Shaping a nanobody against a fungal stress-response barrel protein

The starting design is a 125-residue nanobody that sits against a largely helical patch of a stress-response A/B barrel domain-containing protein from Neocallimastigaceae. Every structure and binding outcome here is computed rather than measured.

Target: MAILHTIIFKAKADVKQEEVEKVLKALGDLGKVIPNLSNYKCGTNFSDRSKGFTHSFQVEVPDKDALQVYQVHPEHVRVRDTMLKPIAEDLLCIDYEF

Starting nanobody: DVQLVESGGGLVQPGGSLRLSCAASGRTSSILVMGWFRQAPGKEREFVVAIIGKYSFGDAVSLEGRFTISRDNAKNTVYLQINSLRPEDTAVYYCASLLKGSKYYDANYRDYLYWGQGTLVTVSS

The predicted pose of the binder on its target:
């Protein structure tokens, strides 16, 4: 069963939209170096029912082992720690099989 | 607990090949990741390649595809095949493992829980 890995985050108030978009692009570019990622999507939230969360991204992986490859992959770790964490005030992760 | 024992290191000429072995024992059913790291003199330990289930991954660009991991589940052993050896590949090679769990969010080489003692590979100039 494939997995949809979804992150919903609240960008820090003093971070410009263009800086968030650079992070979202870098996360999408991980598909070029991390195997078995597909169907990356990201966007800016426009709903008023989101408790202040501002952005989301998601990616599909074929199984739980592929998700773990993604999580521990050095390139994912680098983007997460040097780009995403500095701009995110809060973050939720939802993983489900489909 | 998991014990890891590396073997297969030694002195080789440039252009040669080696196969390193890492035999795992103990609670091997709890292992999520088996991986290879190396540490050259005066440098930090660096990630080479790892395997999770049927997937292998590593720094193929910087290592130019010369390093291949494989696994024999019947023997609880992973192998590192190193081809086209160069003097800069001289290092102590470590086998390491991560166990199954939910908290890999900050994973790097310091988050691997079990390490072998290392096996020295020397590539003569």
């Amino acid at each position: 069963m494939a997995i949809l890995h979804t992150i919903i985050f609240k960008a820090k108030a003093d971070v410009k939209q263009e800086e968030v978009e650079k992070v979202l692009k870098a996360l999408g570019d991980l598909g070029k170096v991390i195997p078995n990622l597909s169907n990356y999507k990201c966007g800016t939230n426009f709903s008023d029912r989101s408790k202040g969360f501002t952005h989301s991204f998601q990616v599909e992986v074929p199984d739980k082992d592929a998700l773990q490859v993604y999580q521990v992959h050095p390139e994912h770790v680098r983007v997460r720690d040097t780009m995403l964490k500095p701009i995110a005030e809060d973050l939720l992760c939802i993983d489900y099989e489909f | 607990d998991v014990q890891l024992v590396e073997s297969g290191g030694g002195l080789v000429q440039p252009g040669g090949s080696l196969r390193l072995s890492c035999a795992a024992s103990g609670r091997t059913s709890s292992i999520l990741v088996m991986g290879w790291f190396r540490q050259a003199p005066g440098k930090e330990r660096e990630f080479v390649v790892a395997i999770i289930g049927k997937y292998s991954f590593g720094d193929a660009v910087s290592l130019e595809g010369r390093f291949t991991i494989s696994r024999d589940n019947a023997k609880n052993t992973v192998y590192l095949q190193i081809n086209s050896l160069r003097p800069e590949d001289t290092a102590v090679y470590y086998c390491a493992s991560l166990l199954k769990g939910s908290k890999y969010y900050d994973a790097n080489y310091r988050d691997y829980l079990y390490w072998g003692q290392g096996t020295l590979v020397t590539v003569s100039s």

Numbering is sequential along each chain. In the binder's CDR2, Ile52 rests on target Asp65, Gln68 and Val69, Tyr55 hydrogen-bonds to target Asp63, and Phe57 covers target Val69, Val72 and His73. Leu32 of CDR1 meets target Gln68, and framework Phe47 meets target Pro74. In CDR3, Tyr104 lies against target Gln68 and Val72, while Tyr105 makes a backbone hydrogen bond with target Arg80. Each candidate carries substitutions in the incumbent, the best binder so far.

The first candidate has alanine in place of Asp106 in CDR3, and is predicted to bind far more weakly than the start. The aspartate only grazes target Arg80 and Lys85, yet without it no reliable pose emerges. Such light contacts hardly explain the loss.

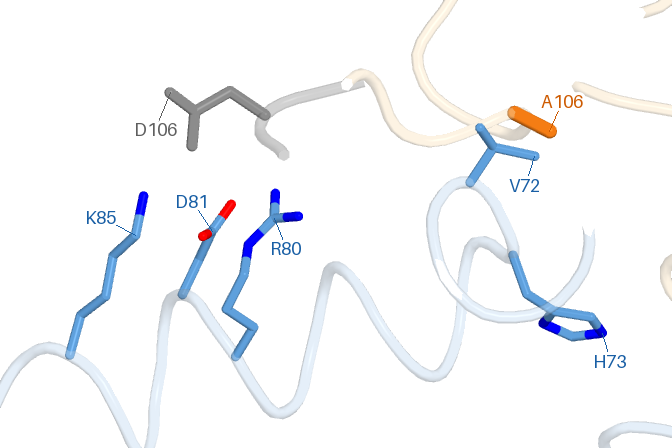
Alanine (orange) in place of Asp106 (gray), overlaid on the earlier pose near target Arg80 and Lys85 (blue). These views use one predicted model apiece and draw its polar contacts as dashes; some don't hold up in repeat predictions, and the text doesn't count them.

With leucine in place of Ile52, the modelled complex suggests a stronger binder, which becomes the incumbent. Leucine covers the same target residues, while binder Phe57 gains target Pro35 and binder Leu98 gains target Val72. Moving the side chain's branch point may let its neighbors settle differently.

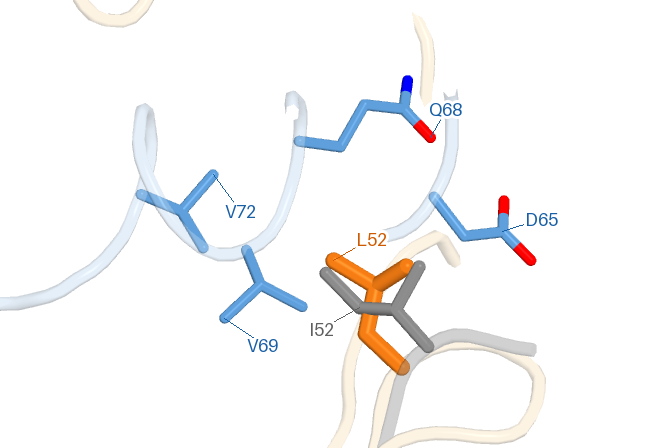
Leucine in place of Ile52, with target Asp65, Gln68, Val69 and Val72.

Alanine in place of Asp106, now alongside Leu52, again points to far poorer predicted binding. The aspartate merely brushes target Lys85, but its removal once more leaves the binder without a dependable pose.

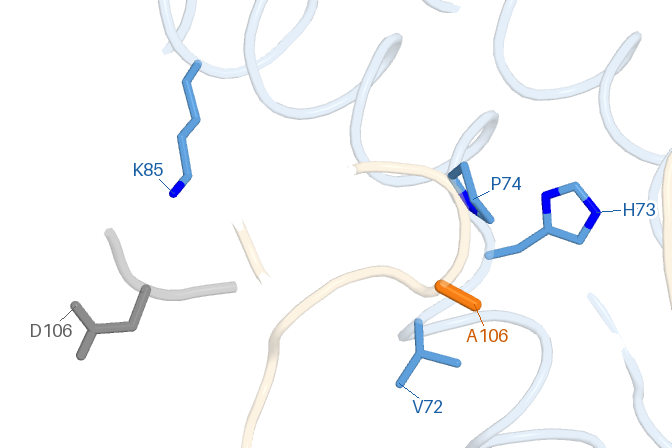
Alanine in place of Asp106, overlaid on the earlier pose near target Val72, His73, Pro74 and Lys85.

Proline in place of Ser56 is expected to bind less avidly than the incumbent. The serine has no lasting contact and proline only skims target Pro35, while binder Lys54 loses its salt bridge to target Asp63. Proline's constrained backbone may reshape CDR2.

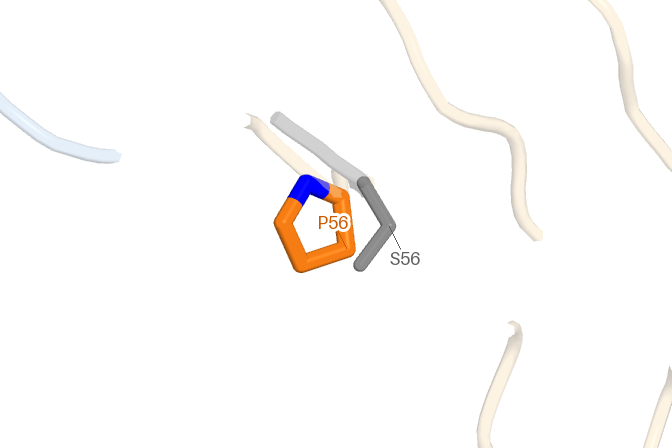
Proline in place of Ser56, with no target residue near enough to draw.

Incorporating methionine in place of Leu52, phenylalanine in place of Leu98, tryptophan in place of Tyr105 and asparagine in place of Asp106 is predicted to reduce affinity sharply. The original residues touch the target's helix, Arg80 and Lys85; their replacements yield no credible pose, and the blame cannot be divided.

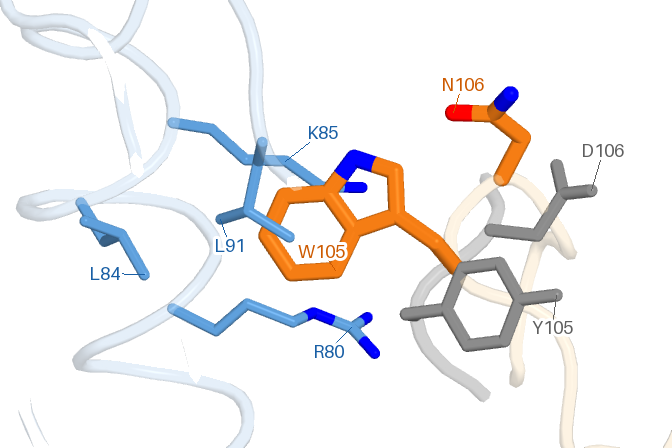
Tryptophan in place of Tyr105 and asparagine in place of Asp106, with target Arg80, Leu84, Lys85 and Leu91.

The next candidate has isoleucine in place of Leu52, lysine in place of Tyr104, asparagine in place of Tyr105 and glutamate in place of Tyr109. Its computed binding is far weaker. Position 52 keeps its partners, but the pose moves, and none of the new polar residues takes over the tyrosines' contacts with target Arg80 and Val77.

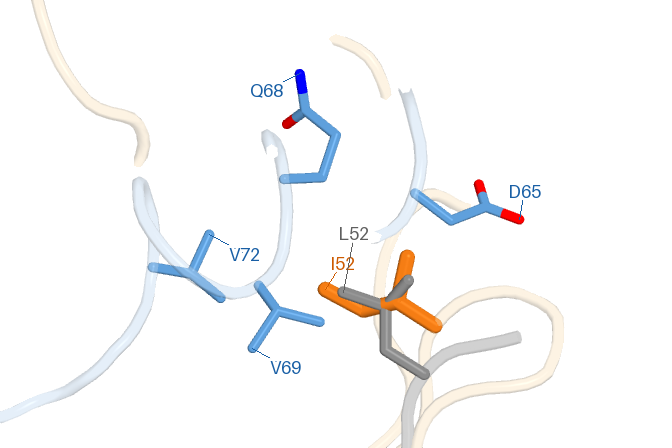
Isoleucine in place of Leu52, with target Asp65, Gln68, Val69 and Val72.

Modelled with phenylalanine in place of Tyr55, tyrosine in place of Phe57, arginine in place of Leu98 and histidine in place of Tyr104, the binder appears much weaker. No convincing pose remains. Position 55 loses the hydroxyl that can bond to target Asp63, and a charge replaces the leucine against target Val72; either could contribute.

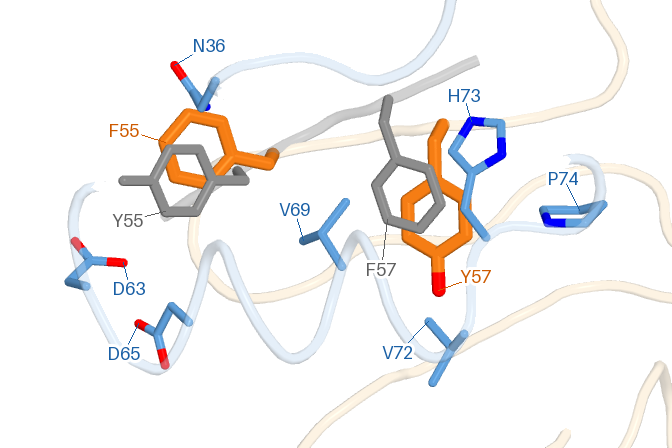
Phenylalanine in place of Tyr55 and tyrosine in place of Phe57, with target Asn36, Asp63, Val69, Val72 and His73.

Glycine in place of Leu32, arginine in place of Lys54, tryptophan in place of Tyr104 and phenylalanine in place of Tyr105 together give far poorer predicted binding. Arginine preserves the salt bridge to target Asp63, but glycine abandons target Gln68. In the shifted pose, tryptophan just reaches target Gln71 and phenylalanine finds no stable partner, although binder Ala107 gains a backbone hydrogen bond with target Arg80.

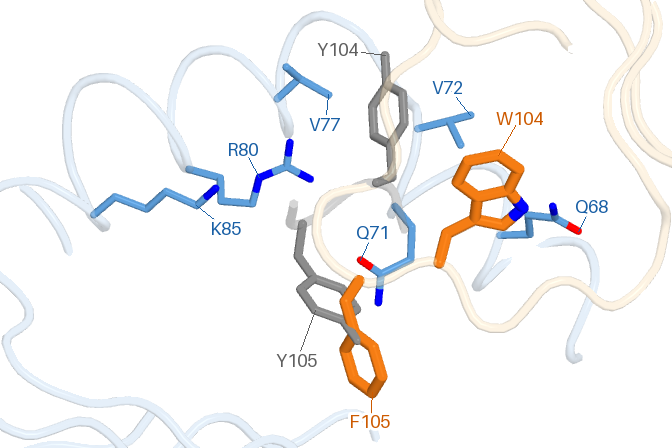
Tryptophan in place of Tyr104 and phenylalanine in place of Tyr105, with target Gln68, Gln71, Val72 and Arg80.

Alanine in place of Tyr55 should, by prediction, bind far less avidly. The tyrosine spans target Asn36, Asp63, Asp65, Ala66 and Val69 and supplies a hydrogen bond. A methyl group can match neither role, and the binder no longer docks convincingly, suggesting that Tyr55 is an anchor.

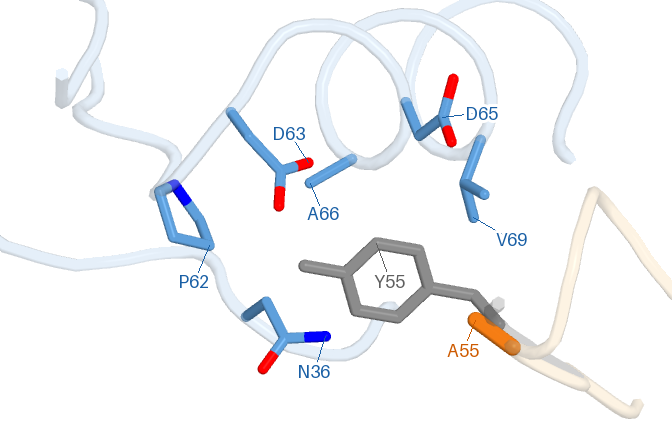
Alanine in place of Tyr55, overlaid on the earlier pose among target Asn36, Asp63, Asp65, Ala66 and Val69.

Introducing arginine in place of Tyr104 is expected to lower affinity. The backbone hydrogen bond with target Arg80 disappears, the pose moves, and binder Tyr105 and Phe57 lose target Arg80 and Pro35, respectively. A positive charge may be unwelcome near target Arg80 and Lys85.

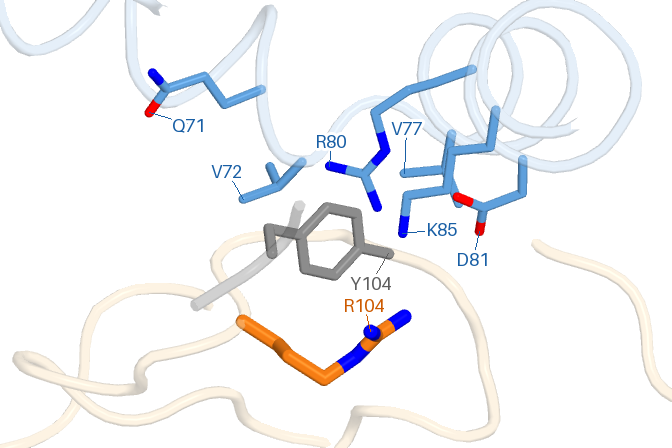
Arginine in place of Tyr104, with target Val72, Val77, Arg80, Asp81 and Lys85.

Another candidate has leucine in place of Val33, glycine in place of Ser102, asparagine in place of Tyr105 and alanine in place of Asp106. It is predicted to bind more strongly and becomes the incumbent. The pose shifts: Asn105 lies on target Val77 instead of Arg80, and Ala106 nestles against target Val72, hydrogen-bonding backbone to backbone. Binder Ala107 gains target Pro74, Leu33 grazes target Val72, and Gly102 makes no steady contact. The cost is the Lys54 salt bridge, Phe47's contact with target Pro74 and Phe57's with target Pro35. Since Ala106 fares badly alone, it probably needs its companions to reseat CDR3.

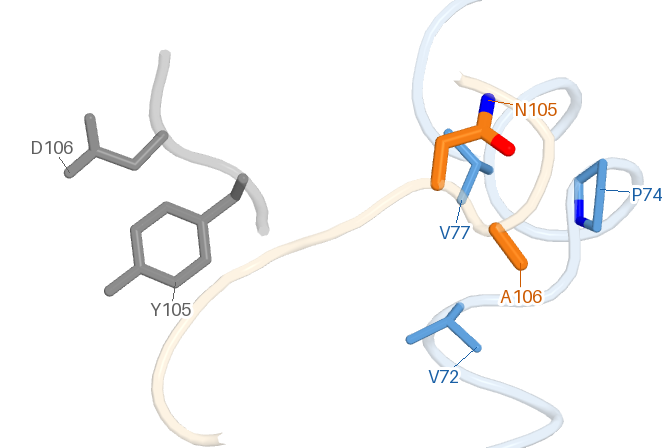
Asparagine in place of Tyr105 and alanine in place of Asp106, with the old binder overlaid on the new pose near target Val72, Pro74 and Val77.

With isoleucine in place of Leu52, the modelled binder looks stronger again and takes over as incumbent. Its own contacts are unchanged, but binder Tyr104 now rests on target Val72. The earlier preference has reversed, so the better isomer seems to depend on the pose.

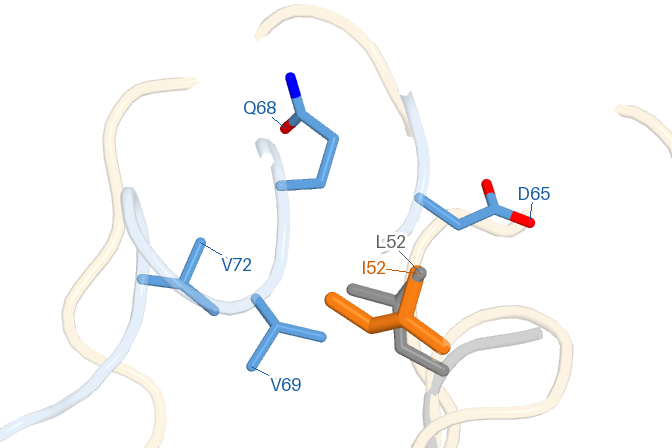
Isoleucine in place of Leu52, with target Asp65, Gln68, Val69 and Val72.

Phenylalanine in place of Ile52 gives far poorer computed binding. The ring touches the same target residues, but binder Phe57 picks up target Pro74 and Tyr104 loses target Val72. The added bulk probably displaces its neighbors.

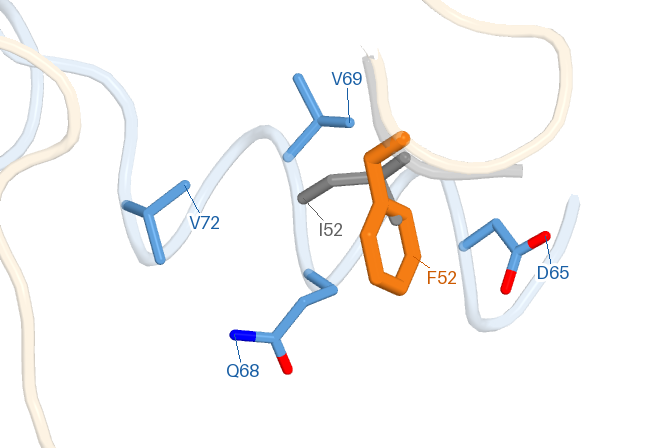
Phenylalanine in place of Ile52, with target Asp65, Gln68, Val69 and Val72.

A candidate with alanine in place of Ser56, serine in place of Gly102, tyrosine in place of Asn105 and aspartate in place of Ala106 is expected to bind less avidly. With the original CDR3 restored, the pose moves and that loop's backbone bond to target Val72 goes, as do its contacts with target Pro74 and Val77. New contacts, including a hydrogen bond from binder Tyr104 to target Gln68, apparently do not compensate.

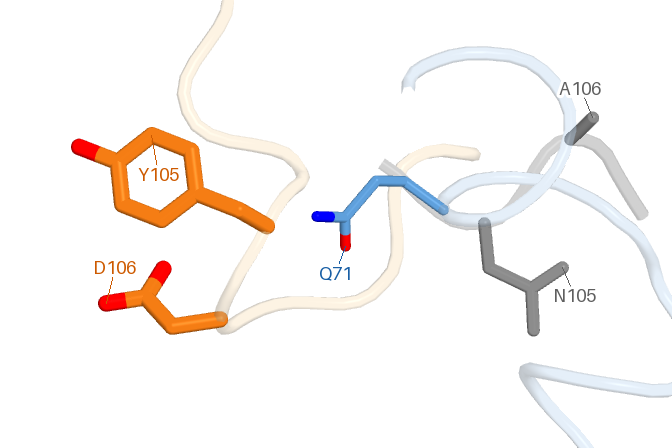
Tyrosine in place of Asn105 and aspartate in place of Ala106, with the old binder overlaid on the new pose near target Gln71.

Combining aspartate in place of Leu32, leucine in place of Gly53, aspartate in place of Tyr55 and valine in place of Ala106 is predicted to cut affinity steeply. No trustworthy pose results. The Tyr55 anchor gives way to an acid facing target Asp63 and Asp65, though the other substitutions may also matter.

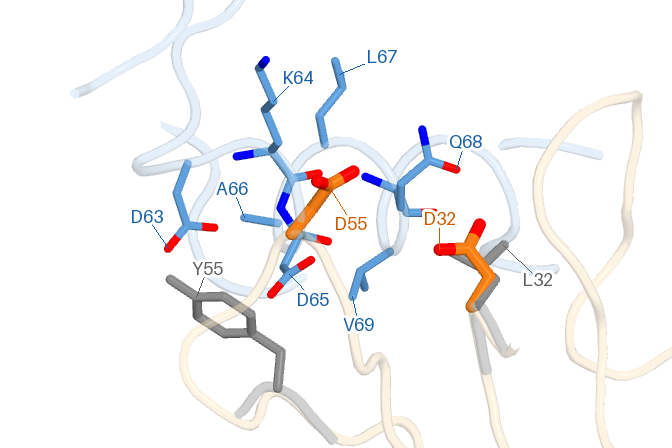
Aspartate in place of both Tyr55 and Leu32, overlaid on the earlier pose near target Asp63, Asp65 and Gln68.

With tyrosine in place of Phe57, computed binding is far weaker. The ring keeps target His73 but trades Val69 and Val72 for Pro74, and binder Tyr104 also loses target Val72. The added hydroxyl seems ill suited to this nonpolar seat.

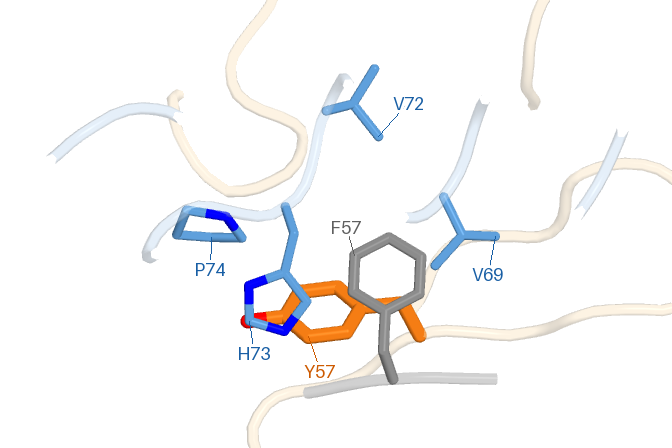
Tyrosine in place of Phe57, with target Val69, Val72, His73 and Pro74.

The best design overall carries Leu33, Gly102, Asn105 and Ala106, with Ile52 restored. It is predicted to bind far better than the start, with a confidently modelled interface.

Final nanobody: DVQLVESGGGLVQPGGSLRLSCAASGRTSSILLMGWFRQAPGKEREFVVAIIGKYSFGDAVSLEGRFTISRDNAKNTVYLQINSLRPEDTAVYYCASLLKGGKYNAANYRDYLYWGQGTLVTVSS

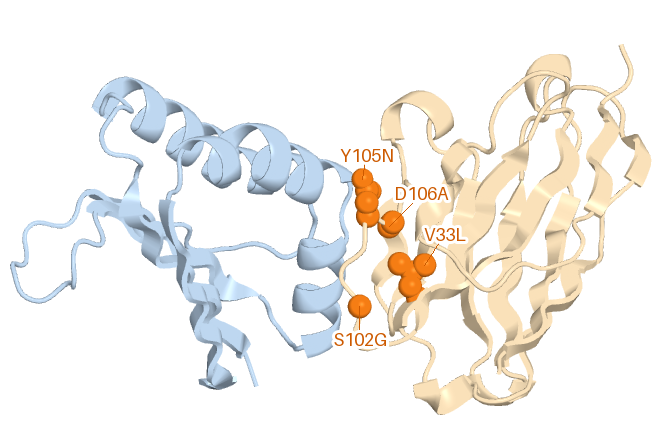
The final complex, with the target pale blue, the binder pale orange and the side chains that differ from the start as orange spheres.

The predictions favor tyrosine at binder position 55, bonded to target Asp63, and nonpolar cover for the target's helix: leucine at 32, isoleucine at 52 (leucine in the earlier pose) and phenylalanine at 57. In CDR3 they favor Tyr104 and Ala106 against target Val72, Asn105 on target Val77 and Ala107 on target Pro74, with the compact residues at 105 and 106 introduced alongside Leu33 and Gly102. They disfavor an aromatic ring at 52, loss of the ring at 55, proline at 56, a hydroxyl at 57 and, at least with the original CDR3, a positive charge at 104 or alanine at 106 alone. Binder Lys103 remains near the like-charged target Lys85, and whether relieving that would help is untested.